# Antibody substitutions against a PqqD family protein from Bacillota

Target sequence: MSNIKVDRKGIVMIFIKDKDTEYRIDKEEFGCSIRGKGVYIEGNATVYTILEMYSNTKSVEKVVLGLKEQEEFFESDIMEMLDSVSRQFQDAGVFEEFCLAIKEFHDRNH

Starting antibody Fv (VH and VL): VH: QVQLQESGPGLVKPSETLSLTCSVSGGSIRAFDWTWIRQPPGKGLEWVGYISQTGSTDYNPSLKSRITISVAPSKNHFSLELTSMTAADTAVYYCARGPLLFPDTFGYWGQGTLVTVSS VL: DIVMTQSPVSLPVTPGEPASISCNSSQSLVHRAGNNLLDWYLQKPGQSPKLMIYLASKRYFGVPDRFSGSGSGTDFTLKISRVEAEDVGVYYCMQNLQSPYTFGPGTRVDIK

This is the structural model for those sequences.
């Protein structure tokens, strides 16, 4: 089942529940906007793709696989992307479970 | 580790077109947004423009009619073309990249390449 | 365009002493979400610029905690609690609230 939604104005969005917070991610022309836990964050289009895959799978391992197979990224690039976004989410105090899952995946596959 | 390296001519004649390439090693070009910034000798920094991973561009209005920024993903390069060069365009040209969140916070820079416009 | 100004133009320092650099913008840099879209860069002699502070107050990865950023709206400050010899260079603020993104003219920090 797809987690992609469209509102009355045609805005494409997804929702991710992470611990006790539900985050709204709106697809934007520049990439995405992310709202939840009282913060606002902008991401590029790659961030939107990562979060969309995560919303559908709730698995960092499957996000990595999807990025390799569907988007044809090299694994080292994927690890850099996930490390970068995780660091920034942690700094903002958001996506706690996602960030922990990334750290665990990194520790297993270093 | 991601490394960026500018390449192109060091000398350009007035009215000619500058063509610069930024080579990306140790990382993917496809995931990120890419930026050109320049610095006239002894002066401050000027944002030239960027290209997003979707191919959308945003250019400094002072240069907009003369700029083209493009990506060659198969070569892991992105490029700047600047037409109708004048002495005012003499500068060190940098390619740069930000992180995935707030991508206009430039954490990665090339070494820079000096381009001199001289008759 | 948003015009950025900095003071002082030049700042001679003694190692171990604090330093403070001001940056002002011609318009508020507060995004509607409350973030201040102001970065600080250091350009050491002969080198490319390096990102030090983003969102006015957040240290970039690997930046020592002796560097701190503060301010809101149009007035921003970069502080170095105890200057080290490696901190020499030109410090630039930059706004990325609206295109074209613009830099301040720079503050040169140098050892006395």

The site combined a strand and adjoining loop (Tyr40 to Asn44), a helical stretch (Ala45 to Val47) and helix and loop residues between Glu71 and Asp91. Heavy-chain CDR-H1 lay against target Phe73, Asp77 and Met81, while CDR-H3 reached the strand and a hydrophobic patch around Val47 and Phe89. The light chain touched target Tyr40 and Asp91.

Numbering is sequential along each chain. Nothing here was made or tested; all structures and binding effects are predictions. The baseline, meaning the best design so far, began as the starting antibody.

## Candidate 1

Changing heavy-chain Leu101 to His, in CDR-H3, made predicted affinity much lower. Leucine had nestled among target Ile41, Val47, Val85, Gln88 and Phe89; with histidine, the complex could not be placed reliably. A polar ring probably suited this greasy patch poorly.

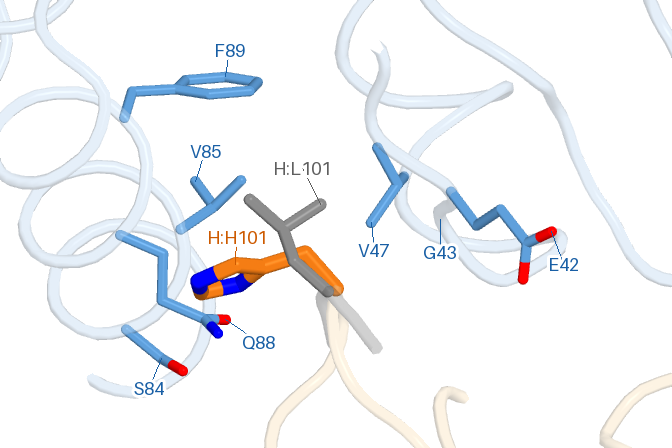
Heavy-chain Leu101 to His, overlaid on the baseline pose near target Val47, Val85 and Phe89 (old side chain gray, new orange, target blue). These views use one predicted model apiece and draw its polar contacts as dashes; some don't hold up in repeat predictions, and the text doesn't count them.

## Candidate 2

With heavy-chain Gly27 to Ile and Ser28 to Tyr, the antibody was expected to be a weaker binder. In CDR-H1, Gly27 had grazed target Asp77 and Glu80, and Ser28 had rested on Asp77 with a backbone hydrogen bond. No dependable pose emerged, perhaps because two bulky residues crowded the loop.

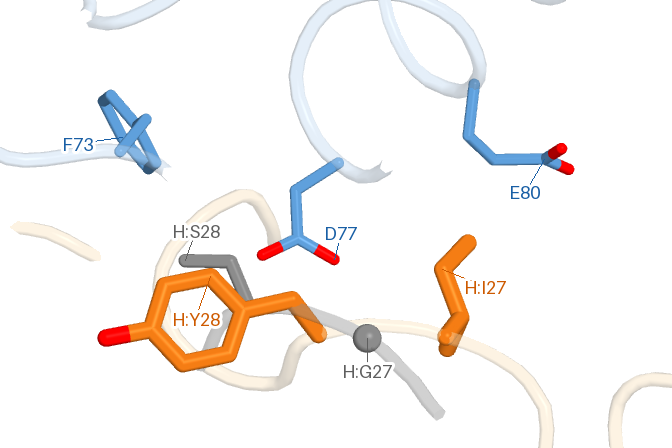
Heavy-chain Gly27 to Ile and Ser28 to Tyr beside target Phe73, Asp77 and Glu80.

## Candidate 3

Heavy-chain Gln53 to Asp with light-chain Ala33 to Ser gave higher predicted affinity. In CDR-H2, glutamine had touched target Ala45 and hydrogen-bonded to Thr46. Aspartate bonded to Asn44, Thr46 and the backbone of Ala45 and Thr46, as suits a short carboxylate at the start of a helix. Ser33, like alanine, lay on target Tyr40. The richer network suggested Asp53 mattered more, though neither substitution was isolated. Both entered the baseline.

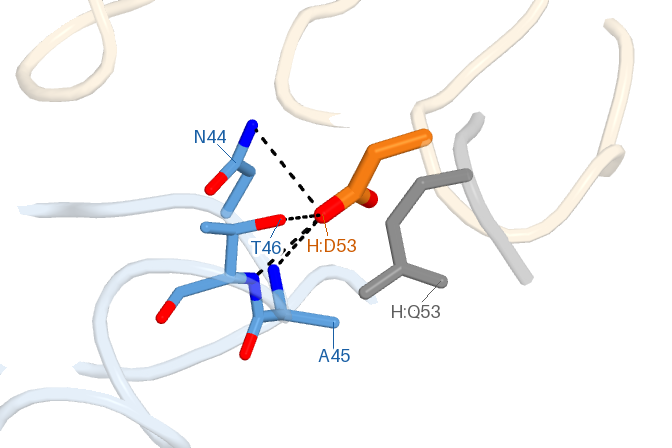
Heavy-chain Gln53 to Asp with target Asn44, Ala45 and Thr46.

## Candidate 4

Heavy-chain Ala31 to Tyr left the antibody less likely to bind, by the model. The ring added packing on target Thr46 and Phe73, but of alanine's backbone hydrogen bonds to Asn44 and Thr46, only the first survived. Heavy-chain Arg30 also lost its bonds to the backbone of target Glu71 and Glu72, suggesting that the bulk displaced CDR-H1.

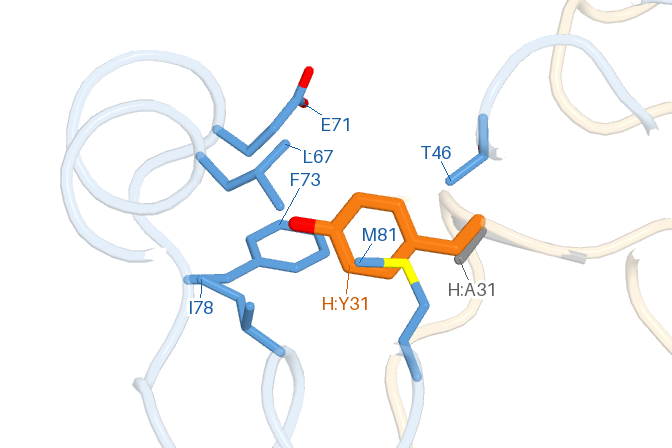
Heavy-chain Ala31 to Tyr among target Thr46, Phe73 and Met81.

## Candidate 5

Predicted affinity fell sharply with heavy-chain Arg97 to Ile and Tyr108 to His, both in CDR-H3. Arg97 had formed a salt bridge with target Glu80, whereas Tyr108 had no consistent contact. The new pose was uncertain. Losing the charge pair was the likelier cause, although His108 may have contributed.

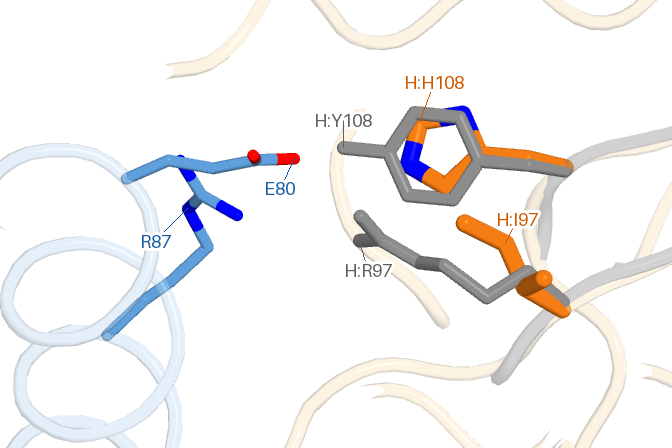
Heavy-chain Arg97 to Ile and Tyr108 to His, overlaid on the baseline pose near target Glu80 and Arg87.

## Candidate 6

Heavy-chain Asp53 to Glu plus light-chain Ser33 to Asn was expected to make a much weaker binder. The model found no convincing placement, leaving the contacts with target Asn44 to Thr46 and Tyr40 in doubt. Glutamate kept the charge but may have overreached aspartate's hydrogen-bond partners; Asn33 could also have interfered.

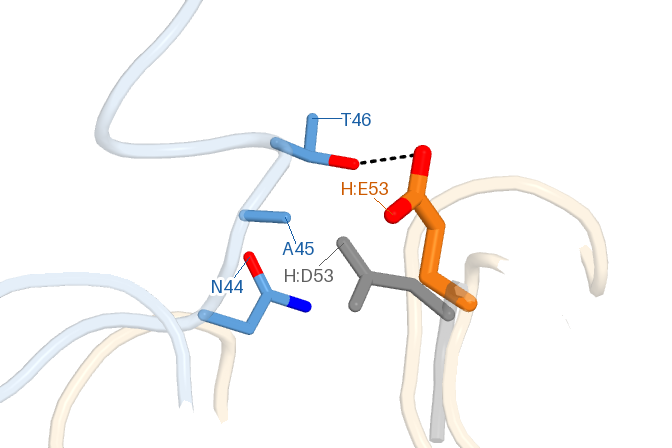
Heavy-chain Asp53 to Glu near target Asn44, Ala45 and Thr46.

## Candidate 7

Combining heavy-chain Gly27 to Pro and Ala31 to Val lowered predicted affinity. Valine preserved alanine's contacts, and proline pressed on target Glu80, which glycine had only brushed. However, Glu80 lost its salt bridge to heavy-chain Arg97 and its packing with Phe32. That may have outweighed the new contact.

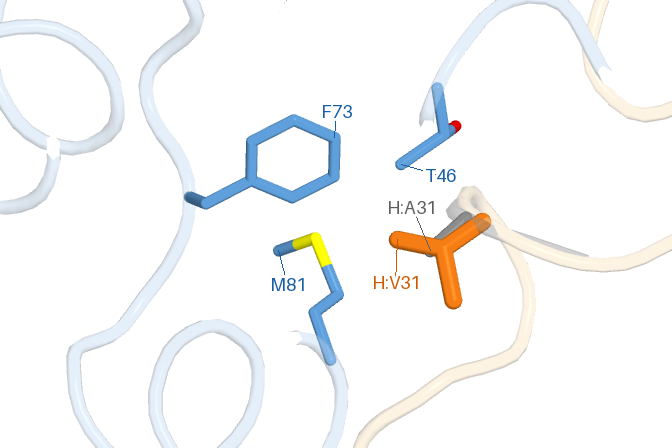
Heavy-chain Ala31 to Val beside target Thr46, Phe73 and Met81.

## Candidate 8

By the model, heavy-chain Asp53 to Gln with Leu101 to Ser was far less likely to bind. No trustworthy complex formed. The starting antibody had docked with Gln53, so suspicion fell mainly on serine, too small and polar to replace leucine against target Ile41, Val47 and Phe89.

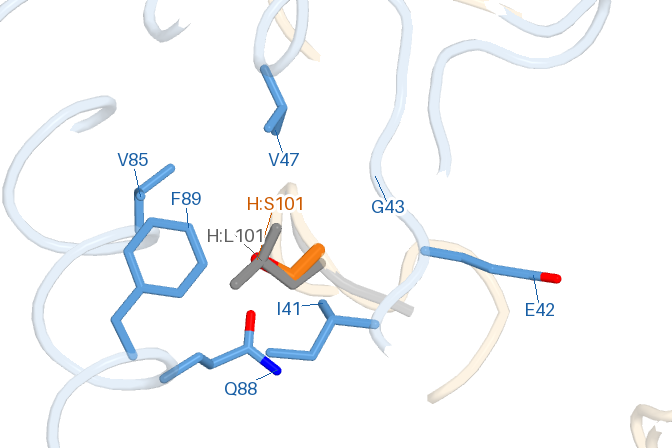
Heavy-chain Leu101 to Ser, overlaid on the baseline pose near target Ile41, Val47 and Phe89.

## Candidate 9

Predicted affinity was lower for heavy-chain Asp53 to Tyr. The ring lay on target Ala45, Thr46 and Phe73 but made none of aspartate's hydrogen bonds, and heavy-chain Arg30 let go of the target backbone. Extra packing, including some from CDR-H3, apparently could not replace the polar network.

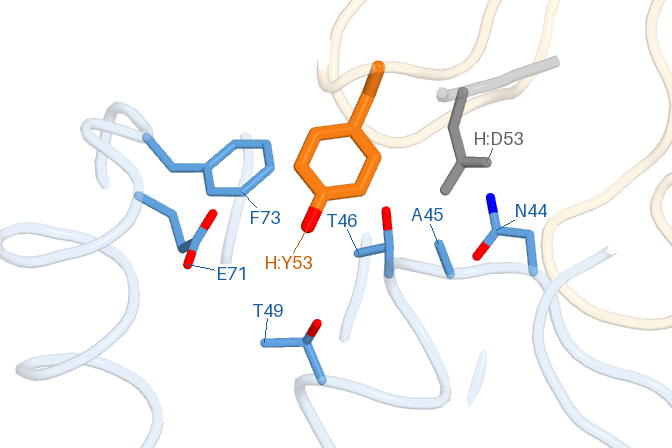
Heavy-chain Asp53 to Tyr with target Ala45, Thr46 and Phe73.

## Candidate 10

Heavy-chain Ala31 to Ser and Asp33 to Tyr together gave an expected weaker binder. Serine touched target Thr46 and Met81 but lacked alanine's backbone hydrogen bonds. Tyr33 merely leaned on target Asn44, to which aspartate had hydrogen-bonded. Both positions traded polar bonds for packing, so either could have been responsible.

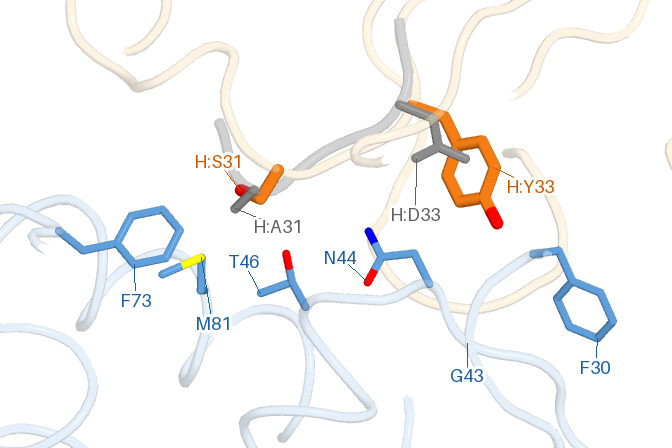
Heavy-chain Ala31 to Ser and Asp33 to Tyr around target Asn44, Thr46 and Met81.

## Candidate 11

A large drop in predicted affinity followed heavy-chain Leu101 to Tyr with light-chain His31 to Arg. Leucine had occupied the hydrophobic patch and histidine had rested on target Tyr40; neither replacement could be positioned with confidence. Tyrosine may have been too large for the patch, but its effect was inseparable from arginine's.

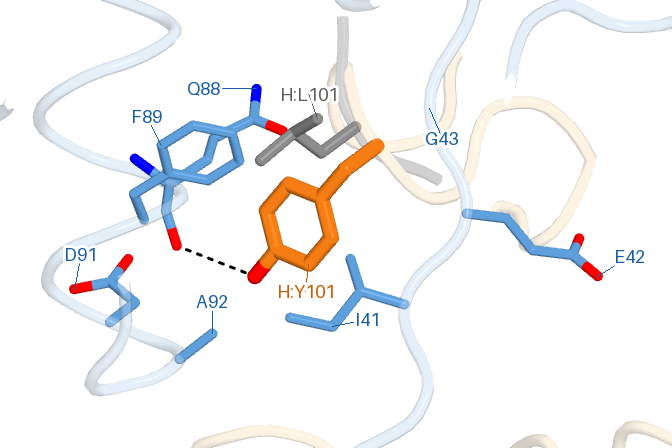
Heavy-chain Leu101 to Tyr near target Ile41, Gln88 and Phe89.

## Candidate 12

Light-chain Leu37 to Tyr (CDR-L1) and Lys58 to Ile (CDR-L2) made the antibody more likely to bind, by the model. Neither position touched the target consistently before or after. Heavy-chain contacts shifted, with Phe102 gaining target Phe30 and Gly43 while losing Ile41, but this did not clearly explain the result. Both substitutions were carried forward.

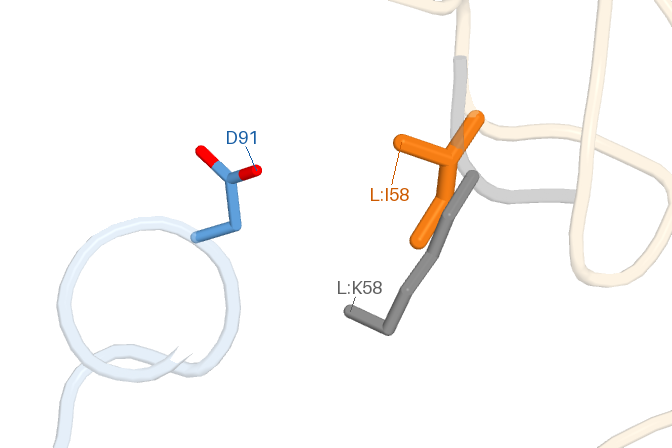
Light-chain Lys58 to Ile near target Asp91.

## Candidate 13

The antibody carrying heavy-chain Phe32 to Thr was expected to be a weaker binder. Phenylalanine had covered target Met81 and Ser84, whereas threonine only skimmed Asn44. The smaller side chain probably could not reach that helix face.

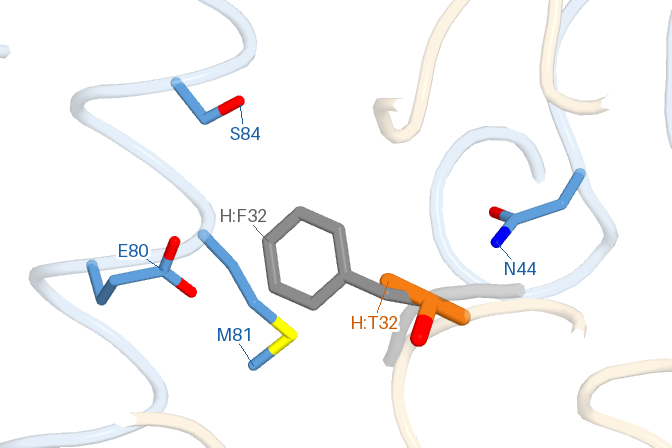
Heavy-chain Phe32 to Thr with target Asn44, Met81 and Ser84.

## Candidate 14

Heavy-chain Arg30 to Lys raised predicted affinity. Lysine retained the positive charge, the hydrogen bond to target Glu71's backbone and the packing on Phe73. Elsewhere, heavy-chain Asp33 regained its bond to target Asn44, and CDR-H3 contacts rearranged. The unchanged local contacts offered no explanation. Lys30 joined the baseline.

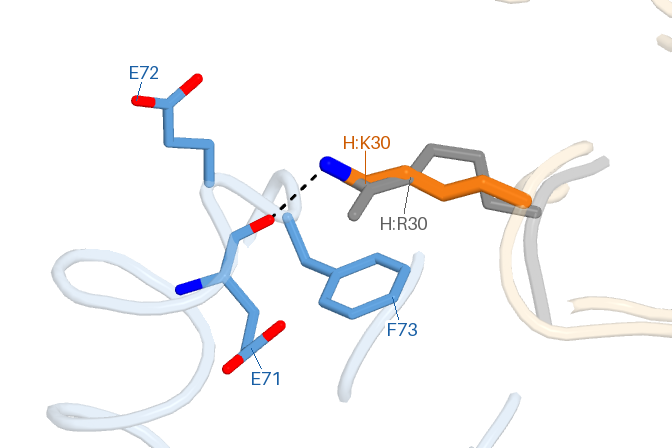
Heavy-chain Arg30 to Lys beside target Glu71, Glu72 and Phe73.

## Candidate 15

With heavy-chain Asp53 to Thr and Phe102 to Val, binding became less likely, by the model. Threonine made only glancing contact with target Asn44 to Thr46, losing aspartate's network. Valine kept the backbone hydrogen bond to target Glu42 but not phenylalanine's packing on Ile41 and Glu42. Either loss could have mattered.

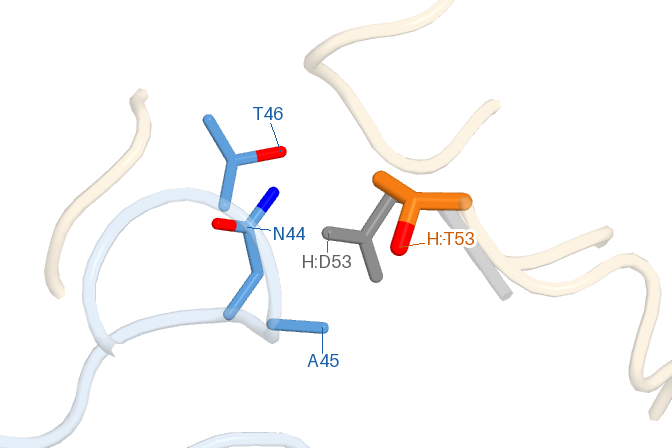
Heavy-chain Asp53 to Thr near target Asn44, Ala45 and Thr46.

## Candidate 16

Pairing heavy-chain Ser28 to Tyr with light-chain Tyr37 to Lys reduced predicted affinity. Tyr28 packed on target Phe73 and Asp77 but lost serine's backbone hydrogen bond to Asp77. Tyr37, which by now packed against and hydrogen-bonded to target Glu42, gave way to a salt bridge. However, heavy-chain Asp104 approached the like-charged Glu42, and heavy-chain Lys30 and Asp33 lost hydrogen bonds. These costs plausibly exceeded the gains.

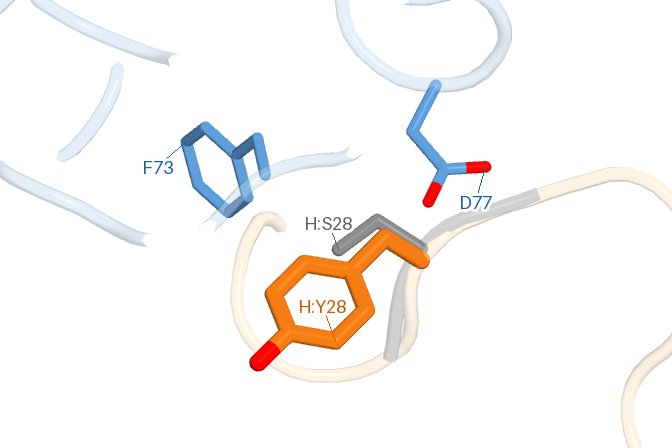
Heavy-chain Ser28 to Tyr against target Phe73 and Asp77.

## Candidate 17

Heavy-chain Pro99 to Gly was expected to yield a stronger binder. Glycine gave up most of proline's contact with target Gln88, but neighboring Leu100 gained a backbone hydrogen bond to that residue. Heavy-chain Pro103 also reached target Asn44, and light-chain Tyr54 bonded to Asp91. Added flexibility may have let CDR-H3 settle more closely. Gly99 was kept.

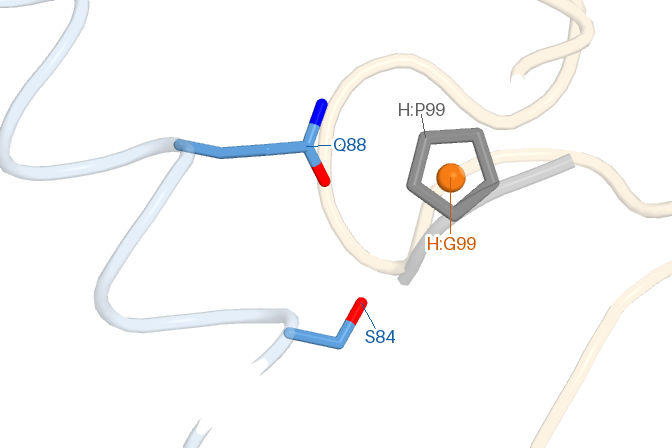
Heavy-chain Pro99 to Gly near target Ser84 and Gln88.

## The final design

Candidate 17 was the best overall, with a confidently modelled interface and much higher predicted affinity than the start. It carried heavy-chain Arg30 to Lys, Gln53 to Asp and Pro99 to Gly, plus light-chain Ala33 to Ser, Leu37 to Tyr and Lys58 to Ile.

Final sequence: VH: QVQLQESGPGLVKPSETLSLTCSVSGGSIKAFDWTWIRQPPGKGLEWVGYISDTGSTDYNPSLKSRITISVAPSKNHFSLELTSMTAADTAVYYCARGGLLFPDTFGYWGQGTLVTVSS VL: DIVMTQSPVSLPVTPGEPASISCNSSQSLVHRSGNNYLDWYLQKPGQSPKLMIYLASIRYFGVPDRFSGSGSGTDFTLKISRVEAEDVGVYYCMQNLQSPYTFGPGTRVDIK

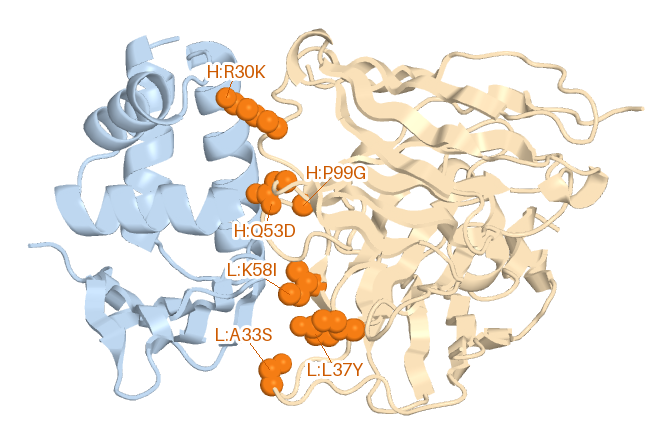
The final complex, with the target pale blue, the antibody pale orange and side chains differing from the start as orange spheres.

## What the predictions favor

The predictions favored an aliphatic anchor, heavy-chain Leu101, in the patch formed by target Ile41, Val47, Val85 and Phe89, supported by Leu100 and a flexible Gly99. Target Asn44 to Thr46 preferred short hydrogen-bonding partners: heavy-chain Asp53, Asp33 and the backbone of a small Ala31. Aromatic heavy-chain Phe32 covered target Met81 and Phe102 lay along the strand, while positively charged Arg97 and Lys30 met target Glu80 and the Glu71 backbone. Light-chain His31, Ser33 and Tyr37 bordered target Tyr40 and Glu42, and Tyr54 and Ile58 met Asp91, though their individual contributions were not established.

The predictions argued against polar or oversized replacements for heavy-chain Leu101, bulk at heavy-chain positions 27, 28 and 31, shrinking Phe32, and breaking the salt bridge to target Glu80. Several of these warnings rested on paired substitutions. Repeatedly, designs that traded existing hydrogen bonds for extra packing had lower predicted affinity.